Scientist: The site on this HTH tetR-type domain-containing protein is mostly helical and mixes greasy side chains with acidic and basic ones. How does a nanobody cover the greasy parts without stranding a charge?

The target is MSPRMGITQEKIMDTAAAFVDEEGFSALTIATLSKRLNIRPPSLYNHVSGLHEIQAALAAKGLSMLCEEGMQVTEGLEKEEAVLAFARQYVQFVRTHPGLYEAAFSHMNEKEVRLAAERLVQFVQSIMSRFGVKEEEMTHVVRGLRSLLHGFGDISNKKGFQRKEQLEESVSYAVRLYITGVLQKEDLSI

The starting nanobody is QVQLVESGGGLVQAGGSLRLSCAASGSDINIYRMGWYRQAPGKQREVVATSTFSGTINYADSVKGRFTISRDNDKNTVDLQMNNLKPEDTADYYCRASVLTSPLDLDSYWGQGTQVTVSS

Backbone model:
Amino acid sequence: MSPRMGITQEKIMDTAAAFVDEEGFSALTIATLSKRLNIRPPSLYNHVSGLHEIQAALAAKGLSMLCEEGMQVTEGLEKEEAVLAFARQYVQFVRTHPGLYEAAFSHMNEKEVRLAAERLVQFVQSIMSRFGVKEEEMTHVVRGLRSLLHGFGDISNKKGFQRKEQLEESVSYAVRLYITGVLQKEDLSI
Amino acid sequence: QVQLVESGGGLVQAGGSLRLSCAASGSDINIYRMGWYRQAPGKQREVVATSTFSGTINYADSVKGRFTISRDNDKNTVDLQMNNLKPEDTADYYCRASVLTSPLDLDSYWGQGTQVTVSS
Repeated sequence: MSPRMGITQEKIMDTAAAFVDEEGFSALTIATLSKRLNIRPPSLYNHVSGLHEIQAALAAKGLSMLCEEGMQVTEGLEKEEAVLAFARQYVQFVRTHPGLYEAAFSHMNEKEVRLAAERLVQFVQSIMSRFGVKEEEMTHVVRGLRSLLHGFGDISNKKGFQRKEQLEESVSYAVRLYITGVLQKEDLSI
Repeated sequence: QVQLVESGGGLVQAGGSLRLSCAASGSDINIYRMGWYRQAPGKQREVVATSTFSGTINYADSVKGRFTISRDNDKNTVDLQMNNLKPEDTADYYCRASVLTSPLDLDSYWGQGTQVTVSS
């Protein structure tokens, strides 16, 4: 017999997202999710084909949230300020949604995940293009920026920053130097 | 992985039309962002048109209204219809396929190019 309370796809996904942000992406199993939902595992299979489907949906959710939040914080901003706003939001996302962030790097072979990733990369590349990054350098510039922001978020999540300075100030400082260097490389012709 | 071969370039008078074709092999283009780029003598390579995995199309301002990109996943081709050609469209035209290997990280593959010359 089915449970007395209906479980929706939305409830499953919201619970899974909260679970991974709390316990880590690798801790998500059919058993741990069913326990959190207060249902039996067979009931969960009425809604999903298996763990892989849930994980792919979480990956797509993480990518979509990062993109949508980035678009919101950069709306109406120009060049340098748009890049800084995105960078600060990226680090904030890594810190507040570590499980969804970890999930976002998985299941890239799934159509749902690829579509979400494509929206994100188009958005980021549009910001960097309007800032002045040339097509030939775009991959390297974006790769460098992502690595920098990942480092700030990951080190922060592991309590690697012990000084009193606010992390946001350090992020802004590093990103300004990075993007200044990117544009000056073209001017130096070396 | 994916191999790209462009065709359809040549000499055309100003105001004329050409259709470029990019034939892909070794992988299905349905997972790729496809694009046409060009490089005029002495200039940097620039984007002309792109067609994303999801079907979103973008054009360079200099070609909007004159060029149309289209993809055919069944034939594994990406075409560029170029109308009302101008002498400044003279360039080597390149097909590019890009695929995401992780978020914000693209691998790119290029064809060898096809030359378009627009006279007078």

Colleague: We can follow that change by change, comparing each design with the parent sequence, the best so far. All structures and effects come from computer predictions, not measurements. Numbering runs sequentially along each chain, without an antibody scheme.

Scientist: Take S54R with L104M. In CDR2, S54 grazes target L115 and E118; in CDR3, L104 packs against target L120, V121, V124 and R146.

Colleague: That design is predicted to bind worse. It has no reliable pose, so neither change can be singled out.

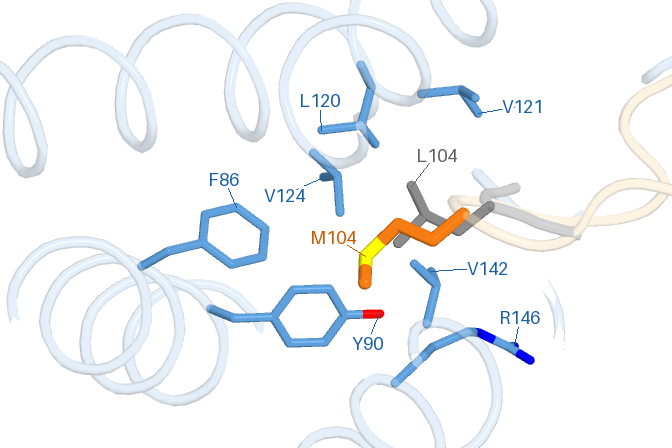
L104M near target L120, V121, V124 and R146, with the old side chain gray, the new one orange and target residues blue. In every panel, a dashed line is a polar contact in that particular model; the text follows the consensus of the predictions, so the two can differ.

Scientist: What about I31F with S54I? I31, in CDR1, only brushes target R114, and S54 sits at the edge of target L115 and E118.

Colleague: Together they are predicted to impair binding. The placement is uncertain, leaving no contacts to explain why.

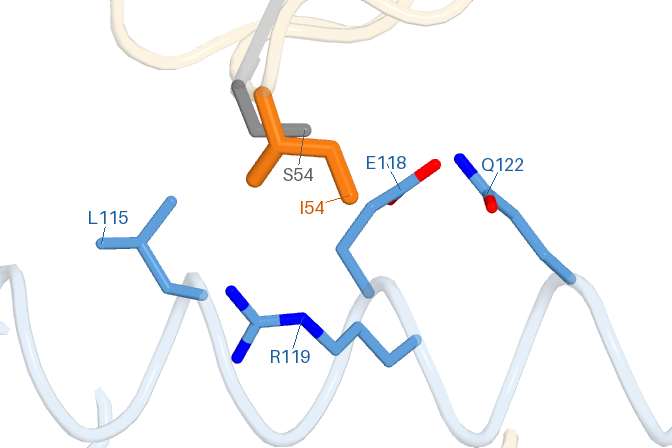
S54I beside target L115, E118, R119 and Q122.

Scientist: And L100Y alone? This CDR3 leucine rests on target A117 and V121.

Colleague: It is expected to be a weaker binder, with no dependable pose. The larger ring may be hard to accommodate in this parent sequence.

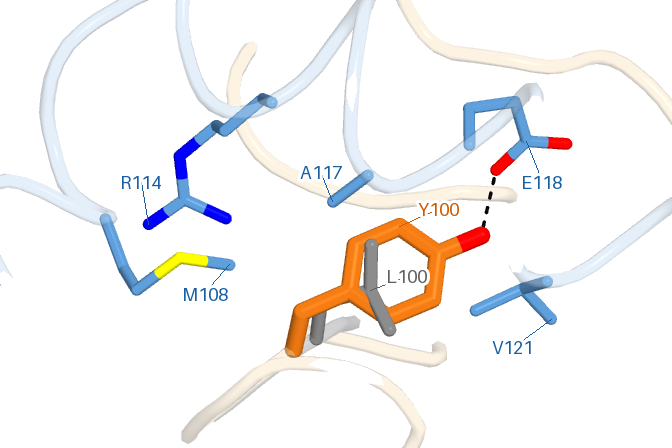
L100Y near target A117, E118 and V121.

Scientist: F53D replaces a CDR2 ring lying against target K111, R114 and L115. Does an acid suit those basic neighbors?

Colleague: The design is predicted to bind worse, and its pose is unresolved. The ring probably covers the leucine and the carbon stretches of the basic side chains, which a short carboxylate cannot do.

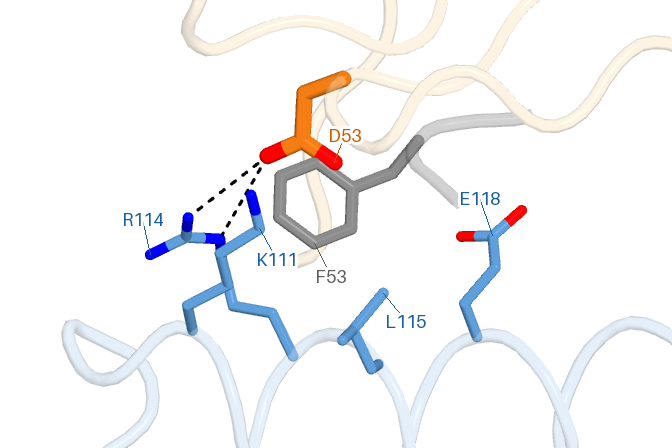
F53D among target K111, R114, L115 and E118.

Scientist: How about S102F, where the CDR3 serine barely reaches target M108 and R146?

Colleague: The change is predicted to impair binding. No trustworthy pose emerges; perhaps the loop lacks room for a ring there.

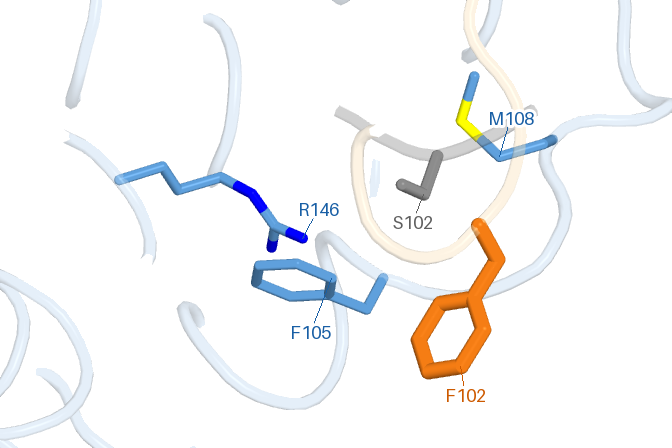
S102F laid onto the parent pose, near target F105, M108 and R146.

Scientist: Consider P103I with S108N, both in CDR3. P103 touches target L63 and F105, while S108 has no steady partner.

Colleague: This is expected to be a much stronger binder, and it becomes the parent sequence. I103 keeps those contacts and adds target Y101 and A104. N108 hydrogen-bonds to target T139, and the backbone of binder L106 to target R143. Isoleucine plausibly fills the hydrophobic pocket more fully while asparagine reaches a polar partner, but their shares cannot be separated.

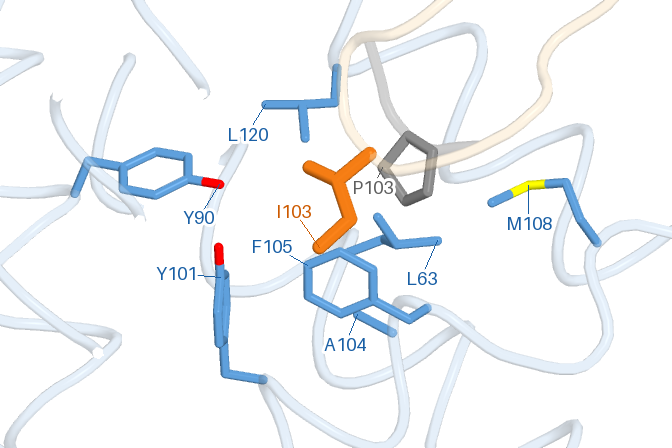
P103I among target L63, Y101, A104 and F105.

Scientist: What does T52Y do? That CDR2 threonine packs against target E118 and hydrogen-bonds to it.

Colleague: It is predicted to improve binding and is carried forward. Y52 gives up the hydrogen bond but lies across target E118 and Q122. Binder R33 gains a salt bridge to E118, and binder F53 shifts from E118 toward target K111. The wider coverage and new charge pair may outweigh the losses, which include the backbone bond from binder L106 to target R143.

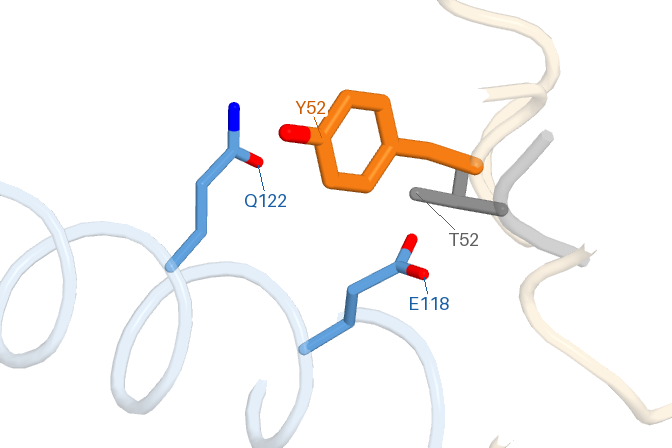
T52Y beside target E118 and Q122.

Scientist: Now R96S with L104F, in CDR3. R96 forms a salt bridge with target E135, and L104 nestles among target L120, V121, V124, V142 and R146.

Colleague: The pair is predicted to bind far worse, without a credible pose. Serine cannot keep the salt bridge, and phenylalanine may crowd the pocket; either could be responsible.

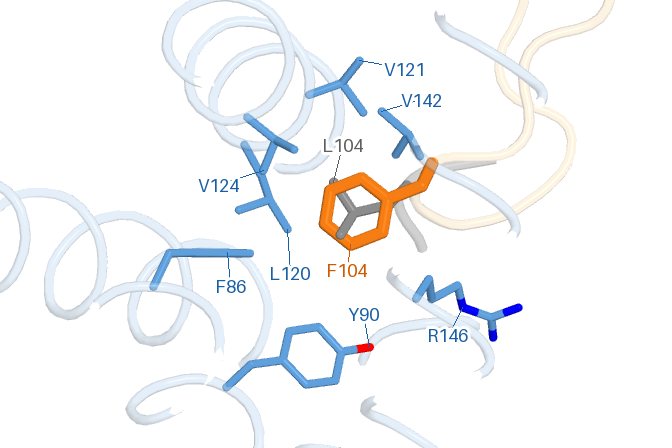
L104F among target L120, V121, V124, V142 and R146.

Scientist: And Y52R with N108Y? Y52 covers target E118 and Q122, and N108 hydrogen-bonds to target T139.

Colleague: A much weaker binder is expected, and no firm placement is found. Arginine might compete with binder R33 for target E118, or tyrosine might be too bulky at T139.

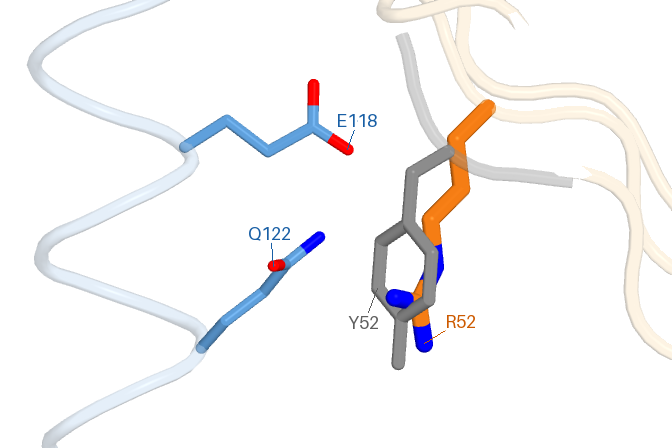
Y52R beside target E118 and Q122.

Scientist: I31L with D105E keeps the chemistry at both positions. I31 now packs on target R114, and D105, in CDR3, forms salt bridges with target R143 and R146.

Colleague: Those changes are predicted to impair binding severely, leaving the pose in doubt. Glutamate's extra carbon could misalign the salt bridges, though leucine's different branching may also matter.

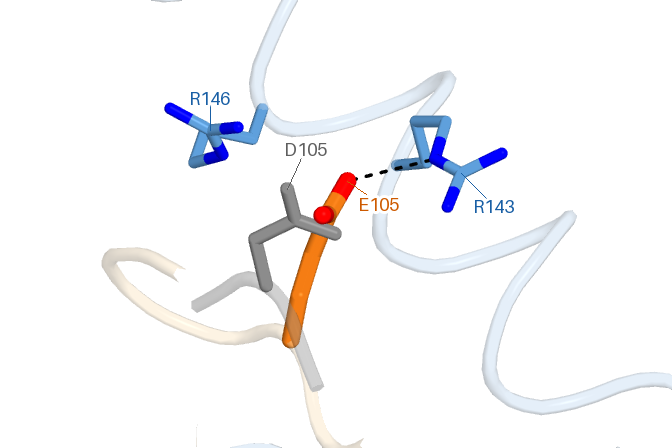
D105E beside target R143 and R146.

Scientist: What about N108F alone, replacing the hydrogen-bond partner of target T139?

Colleague: It is predicted to bind worse. F108 packs against T139 but cannot hydrogen-bond through its side chain. Binder L106 regains its backbone bond to target R143, while binder S102 loses a hydrogen bond to target R146. A compact polar group seems better suited to the threonine's hydroxyl.

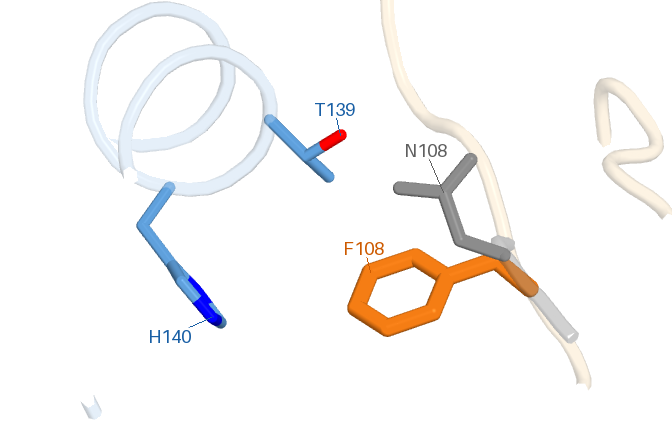
N108F near target T139 and H140.

Scientist: Suppose we combine L100I and L106D in CDR3. L100 contacts target A117, E118 and V121, and L106 also leans on V121.

Colleague: That is expected to be a far weaker binder. I100 keeps those contacts and adds target M108, but D106 only skims target V121, Q125, T139 and R143. Binder R33 also loses its salt bridge to target E118. Putting an acid beside a greasy valine is a plausible cost, though neither change is isolated.

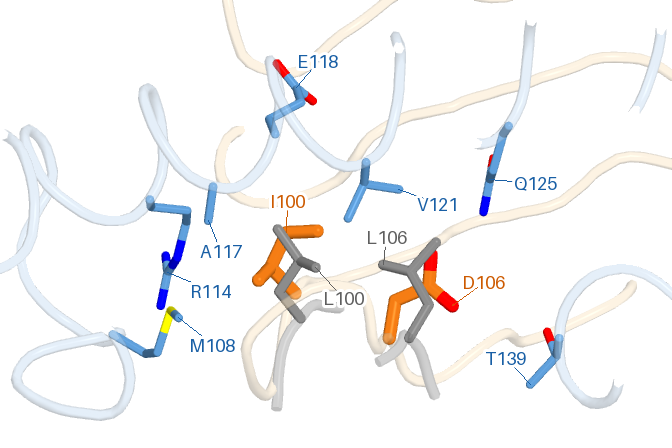
L100I and L106D near target M108, A117, E118, V121 and T139.

Scientist: And Y52L with L100Y? Y52 lies on target E118 and Q122, and L100 on target A117, E118 and V121.

Colleague: This design is predicted to bind better and becomes the parent sequence. Both new residues keep the old packing, and Y100 adds a hydrogen bond to target E118, as does binder S54. Binder R33 trades its E118 salt bridge for a hydrogen bond to target Q122. Binder I103 reaches target Y90, while framework Y37 loses its hydrogen bond to target E135.

Since L100Y alone was predicted to impair binding in the starting nanobody, its effect appears to depend on context. L52 or the earlier changes may let the ring settle.

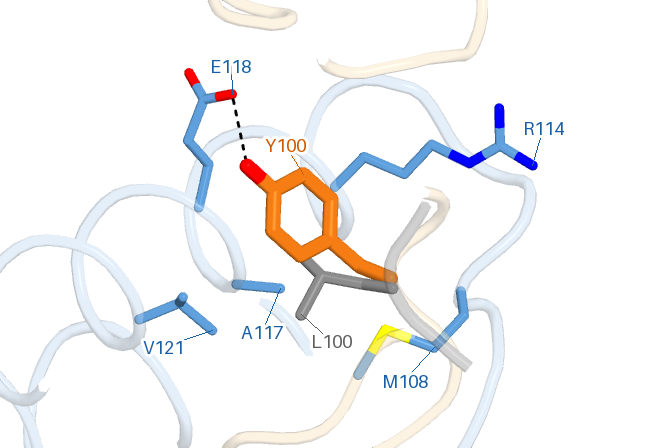
L100Y near target R114, A117, E118 and V121.

Scientist: Then L52F, where the leucine packs against target E118 and Q122?

Colleague: A weaker binder is expected. F52 touches the same residues and binder Y37 recovers its hydrogen bond to target E135, but binder R33 loses its bond to Q122. Tyrosine was helpful here earlier, so a ring may be awkward only once Y100 also sits against E118.

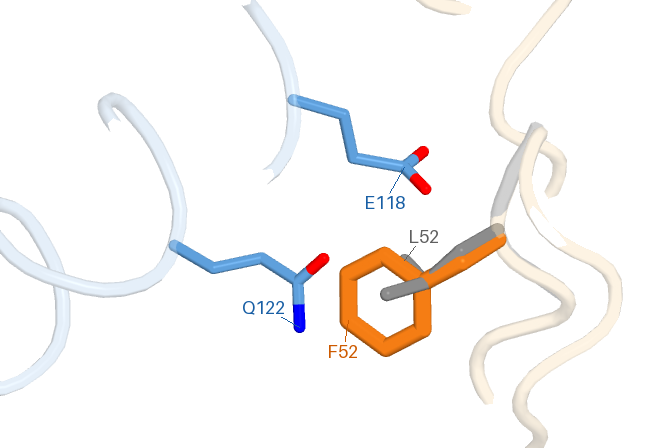
L52F beside target E118 and Q122.

Scientist: Take Y100F with L104S. Y100 packs on target A117, E118 and V121 and hydrogen-bonds to E118. L104 now contacts target F86, Y90, L120, V121, V124, V142 and R146.

Colleague: The combination is predicted to bind much worse, with no reliable pose. Serine would leave the hydrophobic pocket largely empty, and phenylalanine lacks the hydroxyl for E118. Both losses could contribute.

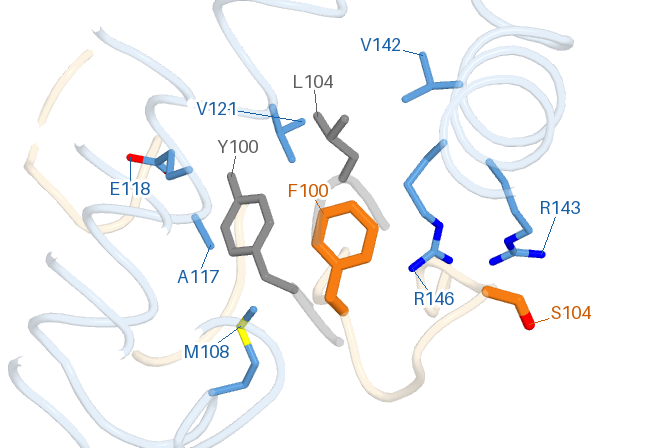
L104S and Y100F laid onto the parent pose, near target E118, V121, V142 and R146.

Scientist: What about Y100D alone, replacing the ring that covers target A117 and V121 and bonds to target E118?

Colleague: It is predicted to impair binding greatly. The pose is unresolved, but aspartate would probably repel E118 and leave the nonpolar patch uncovered.

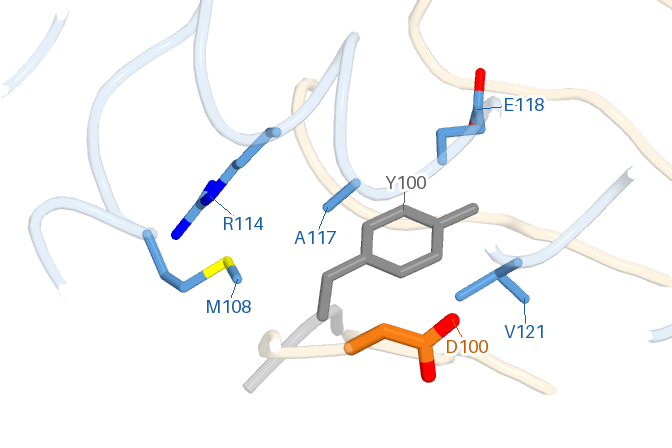
Y100D laid onto the parent pose, near target A117, E118 and V121.

Scientist: And L52K with S54R? L52 rests on target E118 and Q122, while S54 hydrogen-bonds to E118 through both backbone and side chain.

Colleague: The result is expected to be a far weaker binder, with no settled pose. Despite the nearby acid, long positive side chains may disrupt the close packing and hydrogen bonds around it.

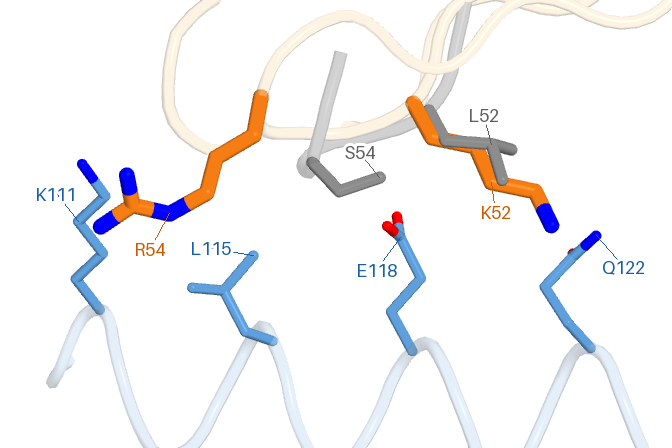
L52K and S54R laid onto the parent pose, near target K111, L115, E118 and Q122.

Scientist: Which design comes out best overall?

Colleague: The one carrying T52L, L100Y, P103I and S108N. It has a confidently modelled interface and is predicted to bind far better than the start.

Its sequence is QVQLVESGGGLVQAGGSLRLSCAASGSDINIYRMGWYRQAPGKQREVVATSLFSGTINYADSVKGRFTISRDNDKNTVDLQMNNLKPEDTADYYCRASVYTSILDLDNYWGQGTQVTVSS

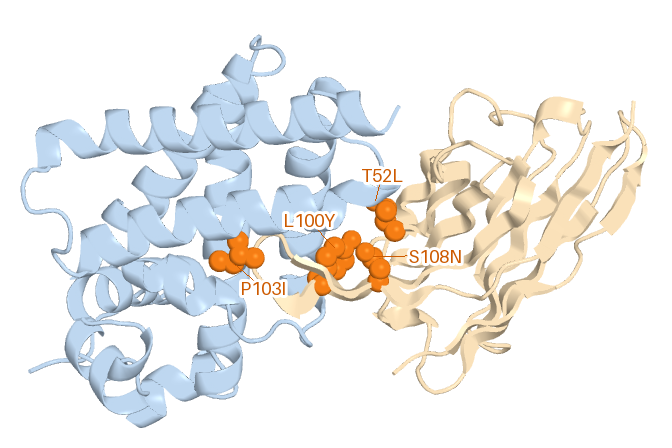
The whole final complex, with the target pale blue, the nanobody pale orange and the changed side chains as orange spheres.

Scientist: So what does this target want from a binder?

Colleague: The predictions favor branched hydrophobic side chains in CDR3: I103 against target L63, Y90, Y101, A104 and F105, and L104 in the pocket lined by target F86, L120, V121, V124 and V142. Around them they favor matched polar partners: binder D105 and D107 for target R143, D105 and S102 for target R146, R96 for target E135, and N108 for target T139.

Near target E118, they favor binder L52 together with Y100, a small hydrogen-bonding S54, and the F53 ring over target K111, R114 and L115, while binder R33 bonds to target Q122 and Q125.

They disfavor acids at binder positions 53 and 100, and phenylalanine at 102, 108 or, alongside Y100, 52. Positive charges at 52 or 54, an acid at 106 and replacements for R96, L104 or D105 also look risky, although those appear only in paired changes.